Researcher: The target is a winged helix-turn-helix transcriptional regulator from an Allokutzneria species, possibly a single domain of it. Target sequence: MTVQLGATARDSGSCGGDLGPSGCQAHRVLDLIDGKWSVDVLLALKHGPVRHGQLRRAIGGVSQKMLTQTLRDLERARLVSREVRESTVTTVEYSLAPAGHSLLALLRQMHDWAVENISRPAYTT
The binder is a 64-residue minibinder. Starting design: PPPIFESEEEKRYLLKMIKLLFRYMKELRSPGLKKVYEAFLEYFREAGMEDIAEEIEKIYKEIQ

Computed backbone of the complex, before any changes:
């Protein structure tokens, strides 16, 4: 079995679809989530859909402009989904896309690994 | 095993992932954040990668 992690992504037609090996998609995602508030937004959405105003209040300290830009960046990275519901009043809600949930799970694993290997070994003695 | 980095783009990826991890740990109020930071610094300095260690210091200061 060959673990070819998209090492030959020179083919313009195969850019994307593989998070780790595709340099083209990896660049775009990492650039889009580099914002100050990206992690705060992802964590605030992990429990289900939230409206913009509720999200801003839950995070605290973020301006409406910055939150809007952060949500756009995360939507372009396909980590957040935006749903528009038309009824008597137009309602917009945001939620984690499957990739957003996967990213938080990865960050949790990285966190747990780092804590286990640093706080448990000789450092504390 | 291959070298830690083959290009400047790989360095940028690593630094962005470390930044994301530090922000995640800070938002969770993880008590291990400082020690993980210090462990990363020690690792990269022992590997002779002072430029990466300096960037990690900047990241840590920014998330304070």
Where do the two meet?

Modeller: Mostly along the binder's first helix. Its oily side chains lie against the target's A26, H27, L30, I33, L43, L107, M110 and H111, while its basic ones reach the target's acids: R12 and K16 pair with D31, and K19 with D34. E27 is the odd one out, an acid close to the target's D40. From the second helix, V36 and A39 touch A114 and I118. Proteins of the target's family typically bind DNA. Everything here about binding, structures and outcomes alike, is calculated; none of it has been measured.

Researcher: The first round makes one change, L21F, in the middle of helix 1. How does it fare against the starting design, our first template?

Modeller: It fares better, according to the predictions, so F21 enters the template. L21 packs against the target's M110 and H111, and F21 keeps both. Nearby, L28 gains contact with H111, while M17 loses M110 and A39 loses I118. The likely reason is size: a phenyl ring offers more oily surface to the same two residues.

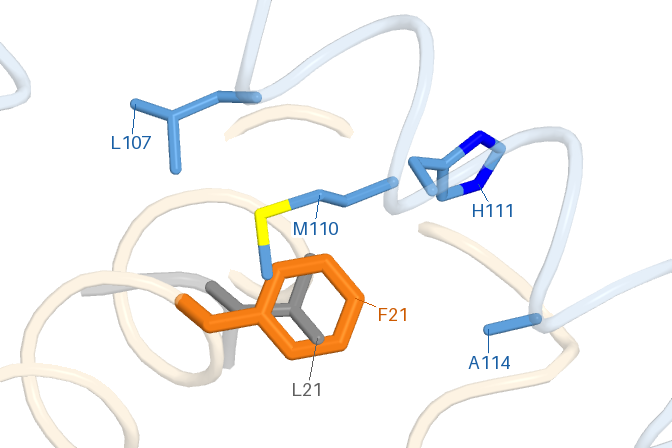
Close-up of L21F, with the old side chain in gray, the new one in orange and the target's L107, M110, H111 and A114 in blue. Each close-up shows one of several predicted models, with close polar atoms joined by dashes; the text follows the consensus of the predictions, so the two can differ.

Researcher: Next is E6P, in the loop before helix 1. Would it help or hurt the interaction with the target?

Modeller: Neither, really; the predicted binding is about the same, and the template keeps E6. Neither E6 nor P6 has a lasting contact with the target. The binder's E9 picks up packing on L19, with no visible benefit. Position 6 probably sits too far out to matter much.

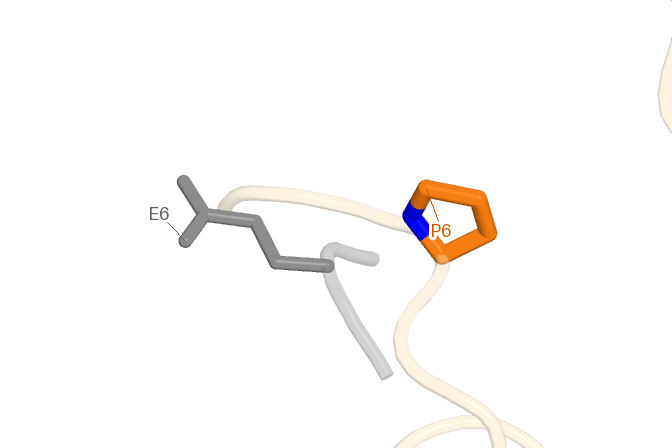
Close-up of E6P, with the old binder laid onto the new pose and no target residue near enough to be drawn.

Researcher: Now two changes together on helix 1, Y24L and L28Y. Do they give the binder better affinity than the template has?

Modeller: No, much poorer affinity is predicted, and the template stands. In it, Y24 packs on the target's L107, R108 and H111, and L28 also touches H111. With both changed, the model gives no pose worth trusting, so there are no new contacts to read. Losing the aromatic ring at 24 may be the cause, but this round can't separate it from L28Y.

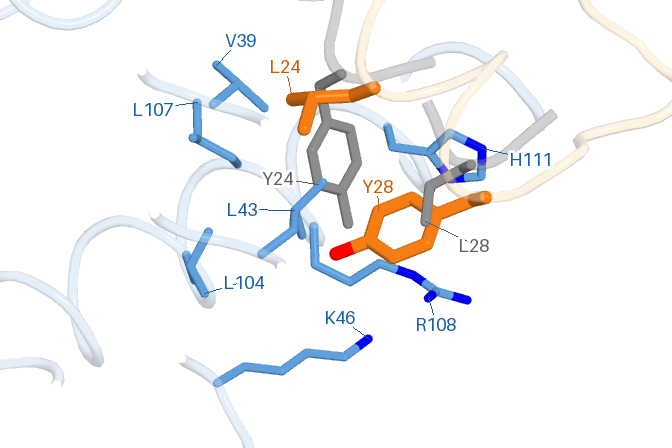
Close-up of Y24L and L28Y, with the target's V39, L43, K46, L104, L107, R108 and H111.

Researcher: The next pair is F21Y and R23F. My colleague thinks this variant binds more poorly than the template. Is that true?

Modeller: Yes, your colleague is right as far as the predictions go, and the drop is large. The template is unchanged. F21 packs on M110 and H111. R23 hydrogen-bonds to the backbone of D34 and G35 and lies against K36 and V39. The variant has no reliable pose to compare. R23F gives up a positive charge near an acid, D34, which could hurt, but F21Y came with it and the blame can't be divided here.

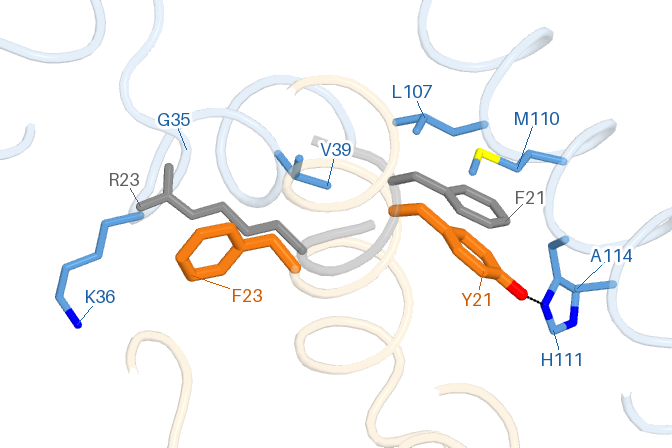
Close-up of F21Y and R23F, with the target's G35, K36, V39, L107, M110, H111 and A114.

Researcher: Then E9I, near the start of helix 1. Does it improve binding, or is it a liability?

Modeller: Neither; it is predicted to be neutral, and E9 stays. The glutamate only grazes the target's C15 and H27. I9 packs on L19 and H27, as an oily side chain might, yet that extra contact brings no predicted gain. The contacts alone don't say why.

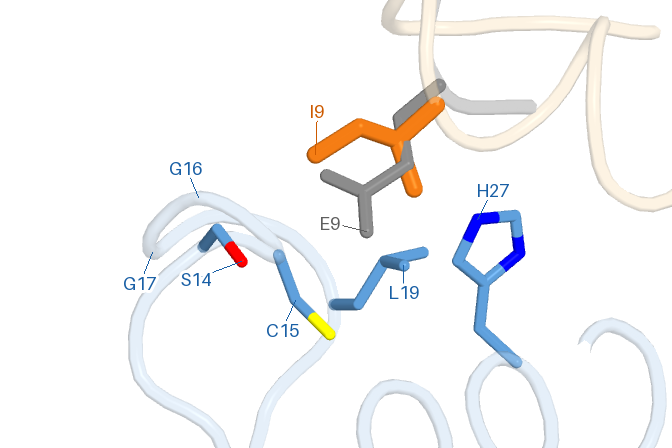
Close-up of E9I, with the target's S14, C15, G16, G17, L19 and H27.

Researcher: Moving to helix 2, this round pairs K35D with F40L. Does that make the binder stickier to the target?

Modeller: Yes, stickier, by prediction, and both changes join the template. K35 packs on the target's S119; D35 still does, and also hydrogen-bonds to it. Position 40 has no steady contact with the target before or after. The new hydrogen bond is a plausible source of the gain, but F40L could contribute in ways the contacts don't show.

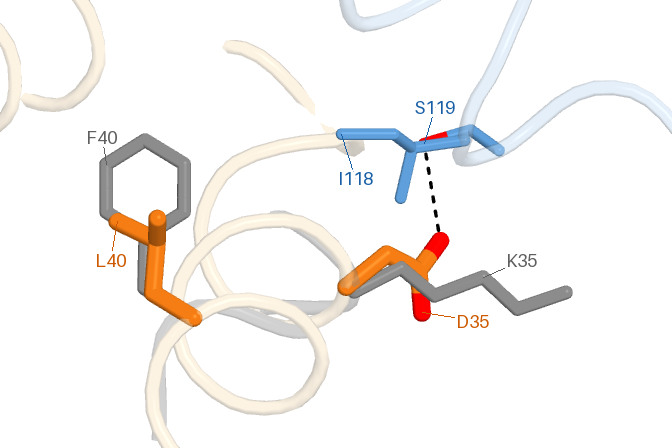
Close-up of K35D and F40L, with the target's I118 and S119.

Researcher: Back on helix 1, F21E comes with L28I. How does this variant fare against the template?

Modeller: It is predicted to fare worse, so F21 and L28 remain. F21 packs on M110 and H111. E21 packs on L107 and M110 and hydrogen-bonds to the backbone of H111, while I28 holds H111 just as L28 did. V36 even gains A114. A likely cost is placing a charged side chain among oily neighbours, though the two changes weren't tried apart in this round.

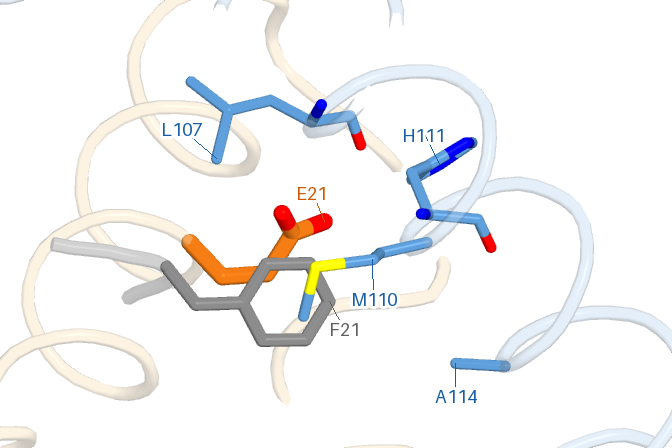
Close-up of F21E, with the target's L107, M110, H111 and A114.

Researcher: Position 9 again, this time E9Q. Would it help or hurt the interaction?

Modeller: Neither, really; the computed binding is about equal, and the template keeps E9. There, E9 packs on G17 and H27 and hydrogen-bonds to the backbone of G17. Q9 merely brushes H27. Elsewhere, K16 loses a hydrogen bond to H27, and R23 switches its hydrogen bond from the backbone of D34 to that of K36. So much reshuffling at so little predicted cost suggests that the contacts of E9 are worth little.

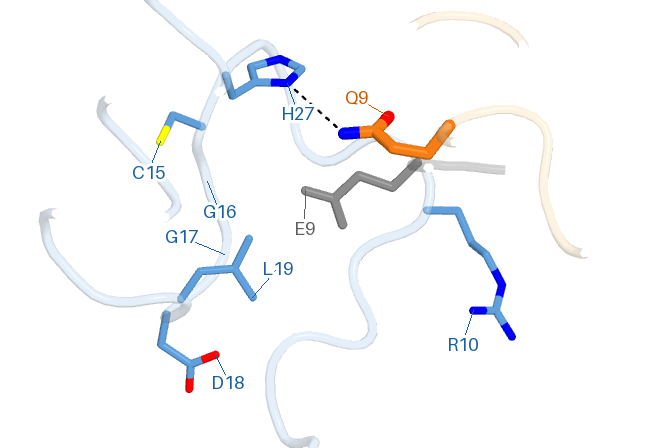
Close-up of E9Q, with the target's R10, C15, G16, G17, D18, L19 and H27.

Researcher: Now Y24A, on its own. Does it give better affinity than the template has?

Modeller: No, far poorer affinity is expected, and Y24 stays. The tyrosine packs on the target's V39, L107, R108 and H111. For A24 the model settles on no dependable pose. Alanine is just a methyl group, so the simplest inference is that most of that packing surface is gone. With no other change in the round, the predicted loss belongs to position 24.

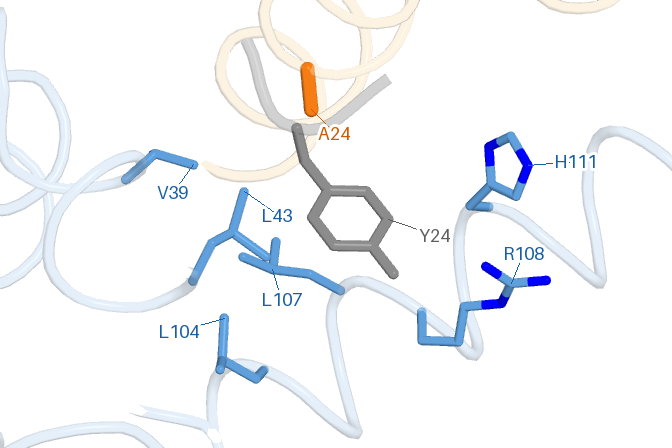
Close-up of Y24A, with the target's V39, L43, L104, L107, R108 and H111.

Researcher: Next, R12K, one basic residue for another. My colleague thinks it binds more poorly than the template. Is that so?

Modeller: No, binding is predicted to be comparable, and R12 is kept. R12 paired with D31 in the starting design, but in the current template it only skims H27. K12 has no lasting contact, and E9 loses its hydrogen bond to the backbone of G17. The positive charge is retained and little contact was there to lose, which probably explains the small effect.

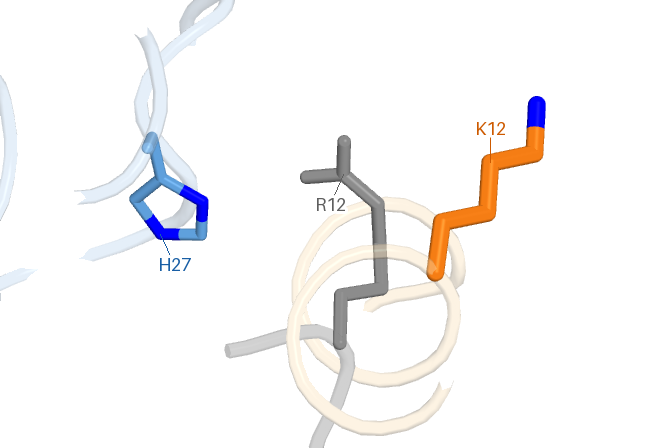
Close-up of R12K, with the target's H27.

Researcher: This round joins L20M on helix 1 with S30H in the loop after it. Does the pair improve binding, or is it a liability?

Modeller: It's a liability in the predictions, and a heavy one, so neither change is carried forward. L20 packs on the target's I33 and L107, and S30 hydrogen-bonds to H111. No credible pose emerges for the variant. Methionine is oily too, so polarity can't be the objection to L20M, and S30H replaces a small side chain with a much bulkier one. Which of them does the damage stays open.

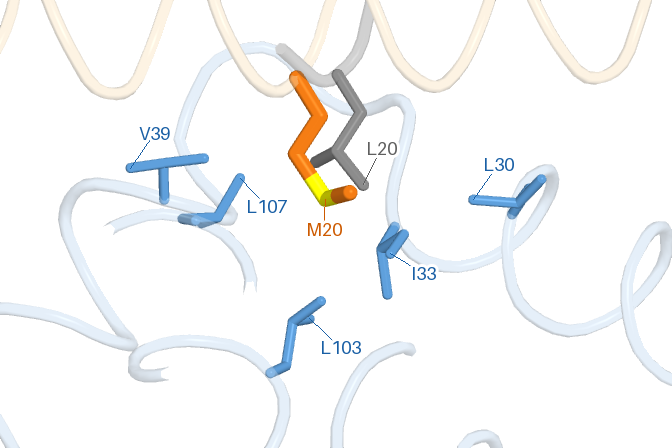
Close-up of L20M, with the target's L30, I33, V39, L103 and L107.

Researcher: Y24 once more, now Y24M. Does that make the binder stickier?

Modeller: No, much less sticky, the model predicts, and the tyrosine stays. The contacts at stake are again V39, L107, R108 and H111, and again the variant lacks a pose that can be relied on. Methionine is long and oily but has no ring. As alanine also failed here, it seems that bulk alone is not enough and the aromatic ring itself matters.

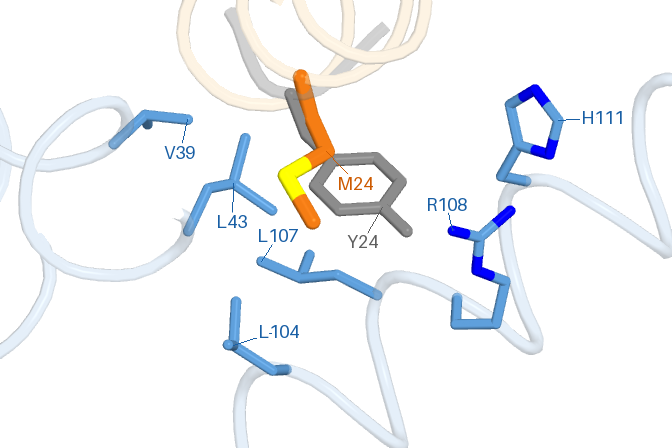
Close-up of Y24M, with the target's V39, L43, L104, L107, R108 and H111.

Researcher: Two changes on helix 1 follow, Y13L and E27K. How do they fare against the template?

Modeller: Better, by prediction, and both enter the template. L13 packs on A26, H27 and L30 exactly as Y13 did. The clearer difference is at 27. E27 lies against V39, D40 and L43 with its negative charge close to that of D40; K27 keeps D40 and L43 and forms a salt bridge with D40. Turning a repulsion into an attraction is a sensible explanation, though Y13L may have a share in the gain.

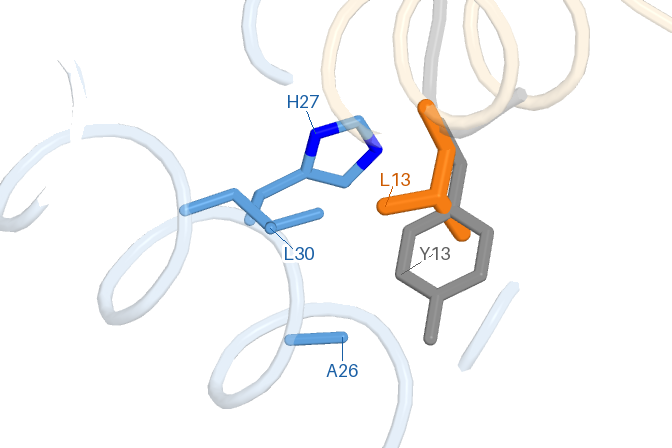
Close-up of Y13L, with the target's A26, H27 and L30.

Researcher: Now F21Y by itself. Would it help or hurt?

Modeller: Hurt, and badly, according to the predictions; F21 stays. Y21 still packs on M110 and H111, and adds hydrogen bonds to the backbone of both. On contacts alone it looks no worse. Perhaps the added hydroxyl is a poor fit for oily surroundings, but that is only an inference. The earlier round with F21Y and R23F failed as well, and this one shows that F21Y is predicted to be harmful without any help.

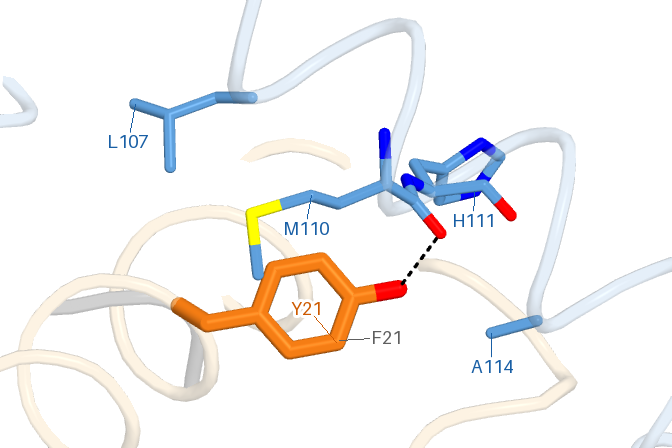
Close-up of F21Y, with the target's L107, M110, H111 and A114.

Researcher: The next pair is E10D and L20D. Does it give better affinity than the template has?

Modeller: No, far poorer affinity is predicted, and the template holds. E10 packs on the target's L19, and L20 on I33 and L107. The variant has no pose firm enough to interpret. L20D puts a negative charge where an oily side chain meets oily residues, which makes it the likelier culprit, but E10D was changed at the same time.

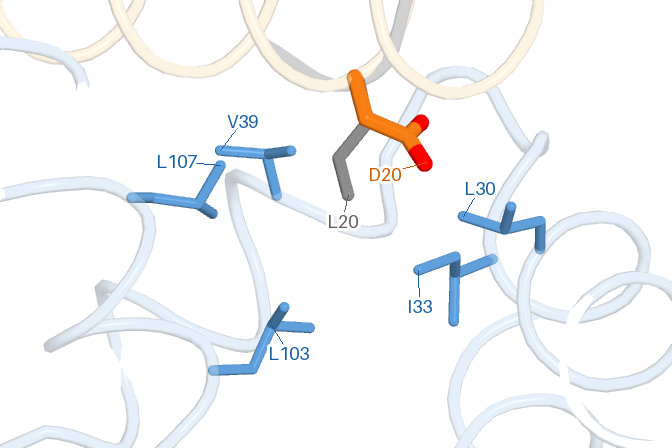
Close-up of L20D, with the variant laid onto the earlier design's pose and the target's L30, I33, V39, L103 and L107.

Researcher: Here Y24R is combined with K27N. My colleague expects poorer binding than the template's. Is that right?

Modeller: Yes, the predictions side with your colleague, by a wide margin, and nothing is carried forward. Y24 packs on L107 and R108, and K27 has its salt bridge with D40. The variant offers no trustworthy pose. Y24R loses the ring and brings a positive charge towards the target's R108, while K27N gives up the charge that pairs with D40. Either could hurt, and the round doesn't separate them.

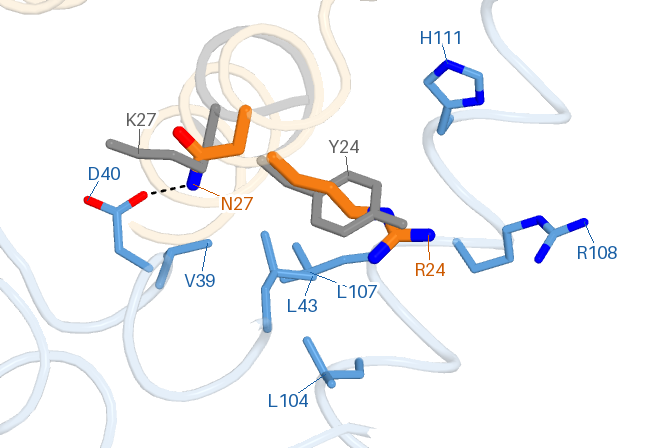
Close-up of Y24R and K27N, with the target's V39, D40, L43, L104, L107, R108 and H111.

Researcher: F21L now comes with R23Y. Does this improve binding, or is it a liability?

Modeller: A serious liability, by prediction, so F21 and R23 stay. L21 packs on M110 and H111, as F21 does. R23 hydrogen-bonds to the backbone of D34 and G35; Y23 loses that and packs on V39 instead. M17, Y24 and V36 gain contacts with M110, L43 and A114 respectively. The contact list doesn't account for so large a drop, and the two changes can't be told apart.

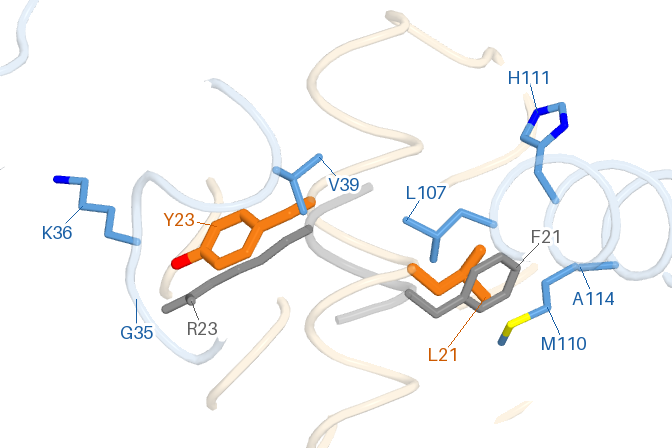
Close-up of F21L and R23Y, with the target's G35, K36, V39, L107, M110, H111 and A114.

Researcher: Then L28I alone, near the end of helix 1. Does it make the binder stickier?

Modeller: Yes, stickier, the model predicts, and I28 joins the template. L28 has no steady contact with the target in this template, whereas I28 packs on L43 and H111. The two side chains are equally oily and equal in size, so the gain probably comes from shape.

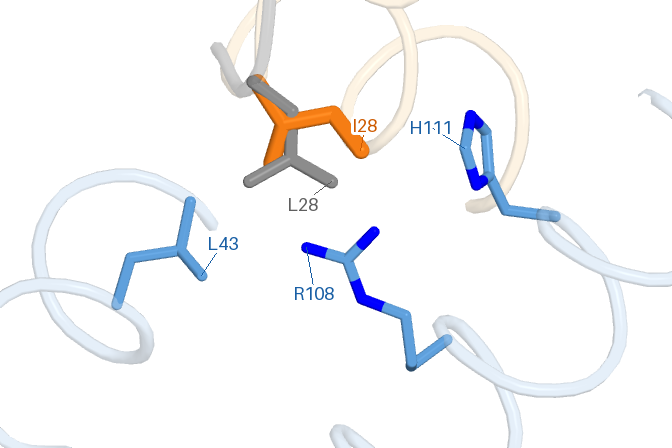
Close-up of L28I, with the target's L43, R108 and H111.

Researcher: This round pairs E9S with K11A, both early in helix 1. How does the variant fare against the template?

Modeller: It is predicted to fare better, and both changes are carried forward. E9 packs on L19. S9 does too, and it hydrogen-bonds to H27 through both its side chain and its backbone. Position 11 has no lasting contact before or after. The small polar serine seems to suit H27, but K11A can't be ruled out as a contributor.

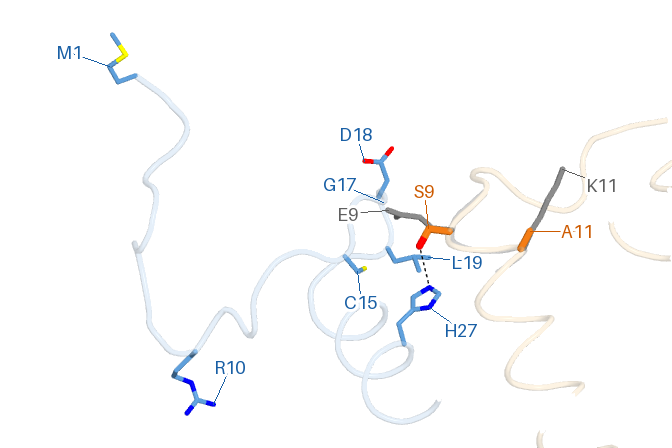
Close-up of E9S and K11A, with the target's M1, R10, C15, G17, D18, L19 and H27.

Researcher: Which design comes out on top overall?

Modeller: That last one. It is predicted to bind far better than the starting design, from which it differs by E9S, K11A, Y13L, L21F, E27K, L28I, K35D and F40L. Final design: PPPIFESESEARLLLKMIKLFFRYMKKIRSPGLKDVYEALLEYFREAGMEDIAEEIEKIYKEIQ

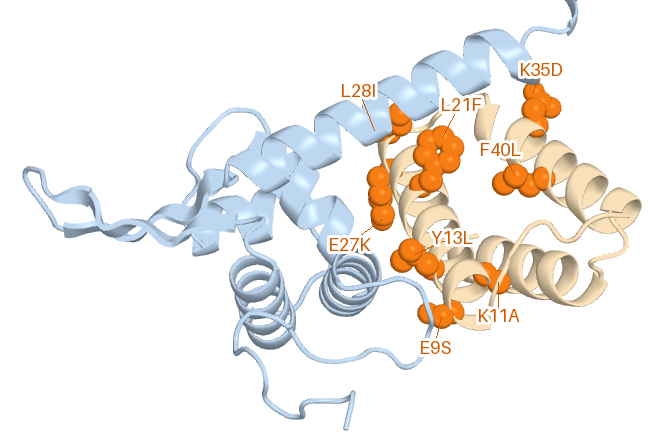
The whole final complex, with the target in pale blue, the binder in pale orange and the side chains that differ from the start as orange spheres.

Researcher: So what does this target want from a binder?

Modeller: The predictions favor a helix with an oily, partly aromatic face and basic residues around it. Position 24 wants tyrosine, against L43, L107 and R108: alanine and methionine each failed alone, and leucine and arginine failed in pairs. Position 21 wants phenylalanine, against L107, M110 and H111. It beat leucine in a direct swap, tyrosine alone was much worse, and glutamate did worse in a pair. Leucine at 20 is best left in place, since both variants that altered it collapsed, though each carried a second change. Isoleucine is favored at 28, and leucine serves well at 13.

Around that core, the target's acids call for positive charge. K27 pairs with D40 in the final model, as K16 does with D31, and K19 and R23 with D34. K16 and K19 were never varied, and R23 was changed only alongside F21, so their worth is less certain. At the edges, S9 bonding to H27 and D35 bonding to S119 look useful, though both arrived with partners. Position 9 also tolerated isoleucine and glutamine without much change.

What to avoid, then, is losing the ring at 24, putting a polar or charged group at 21, or setting an acid beside D40. A longer contact list is also no guarantee: Y21 gained hydrogen bonds and was still predicted to bind far worse.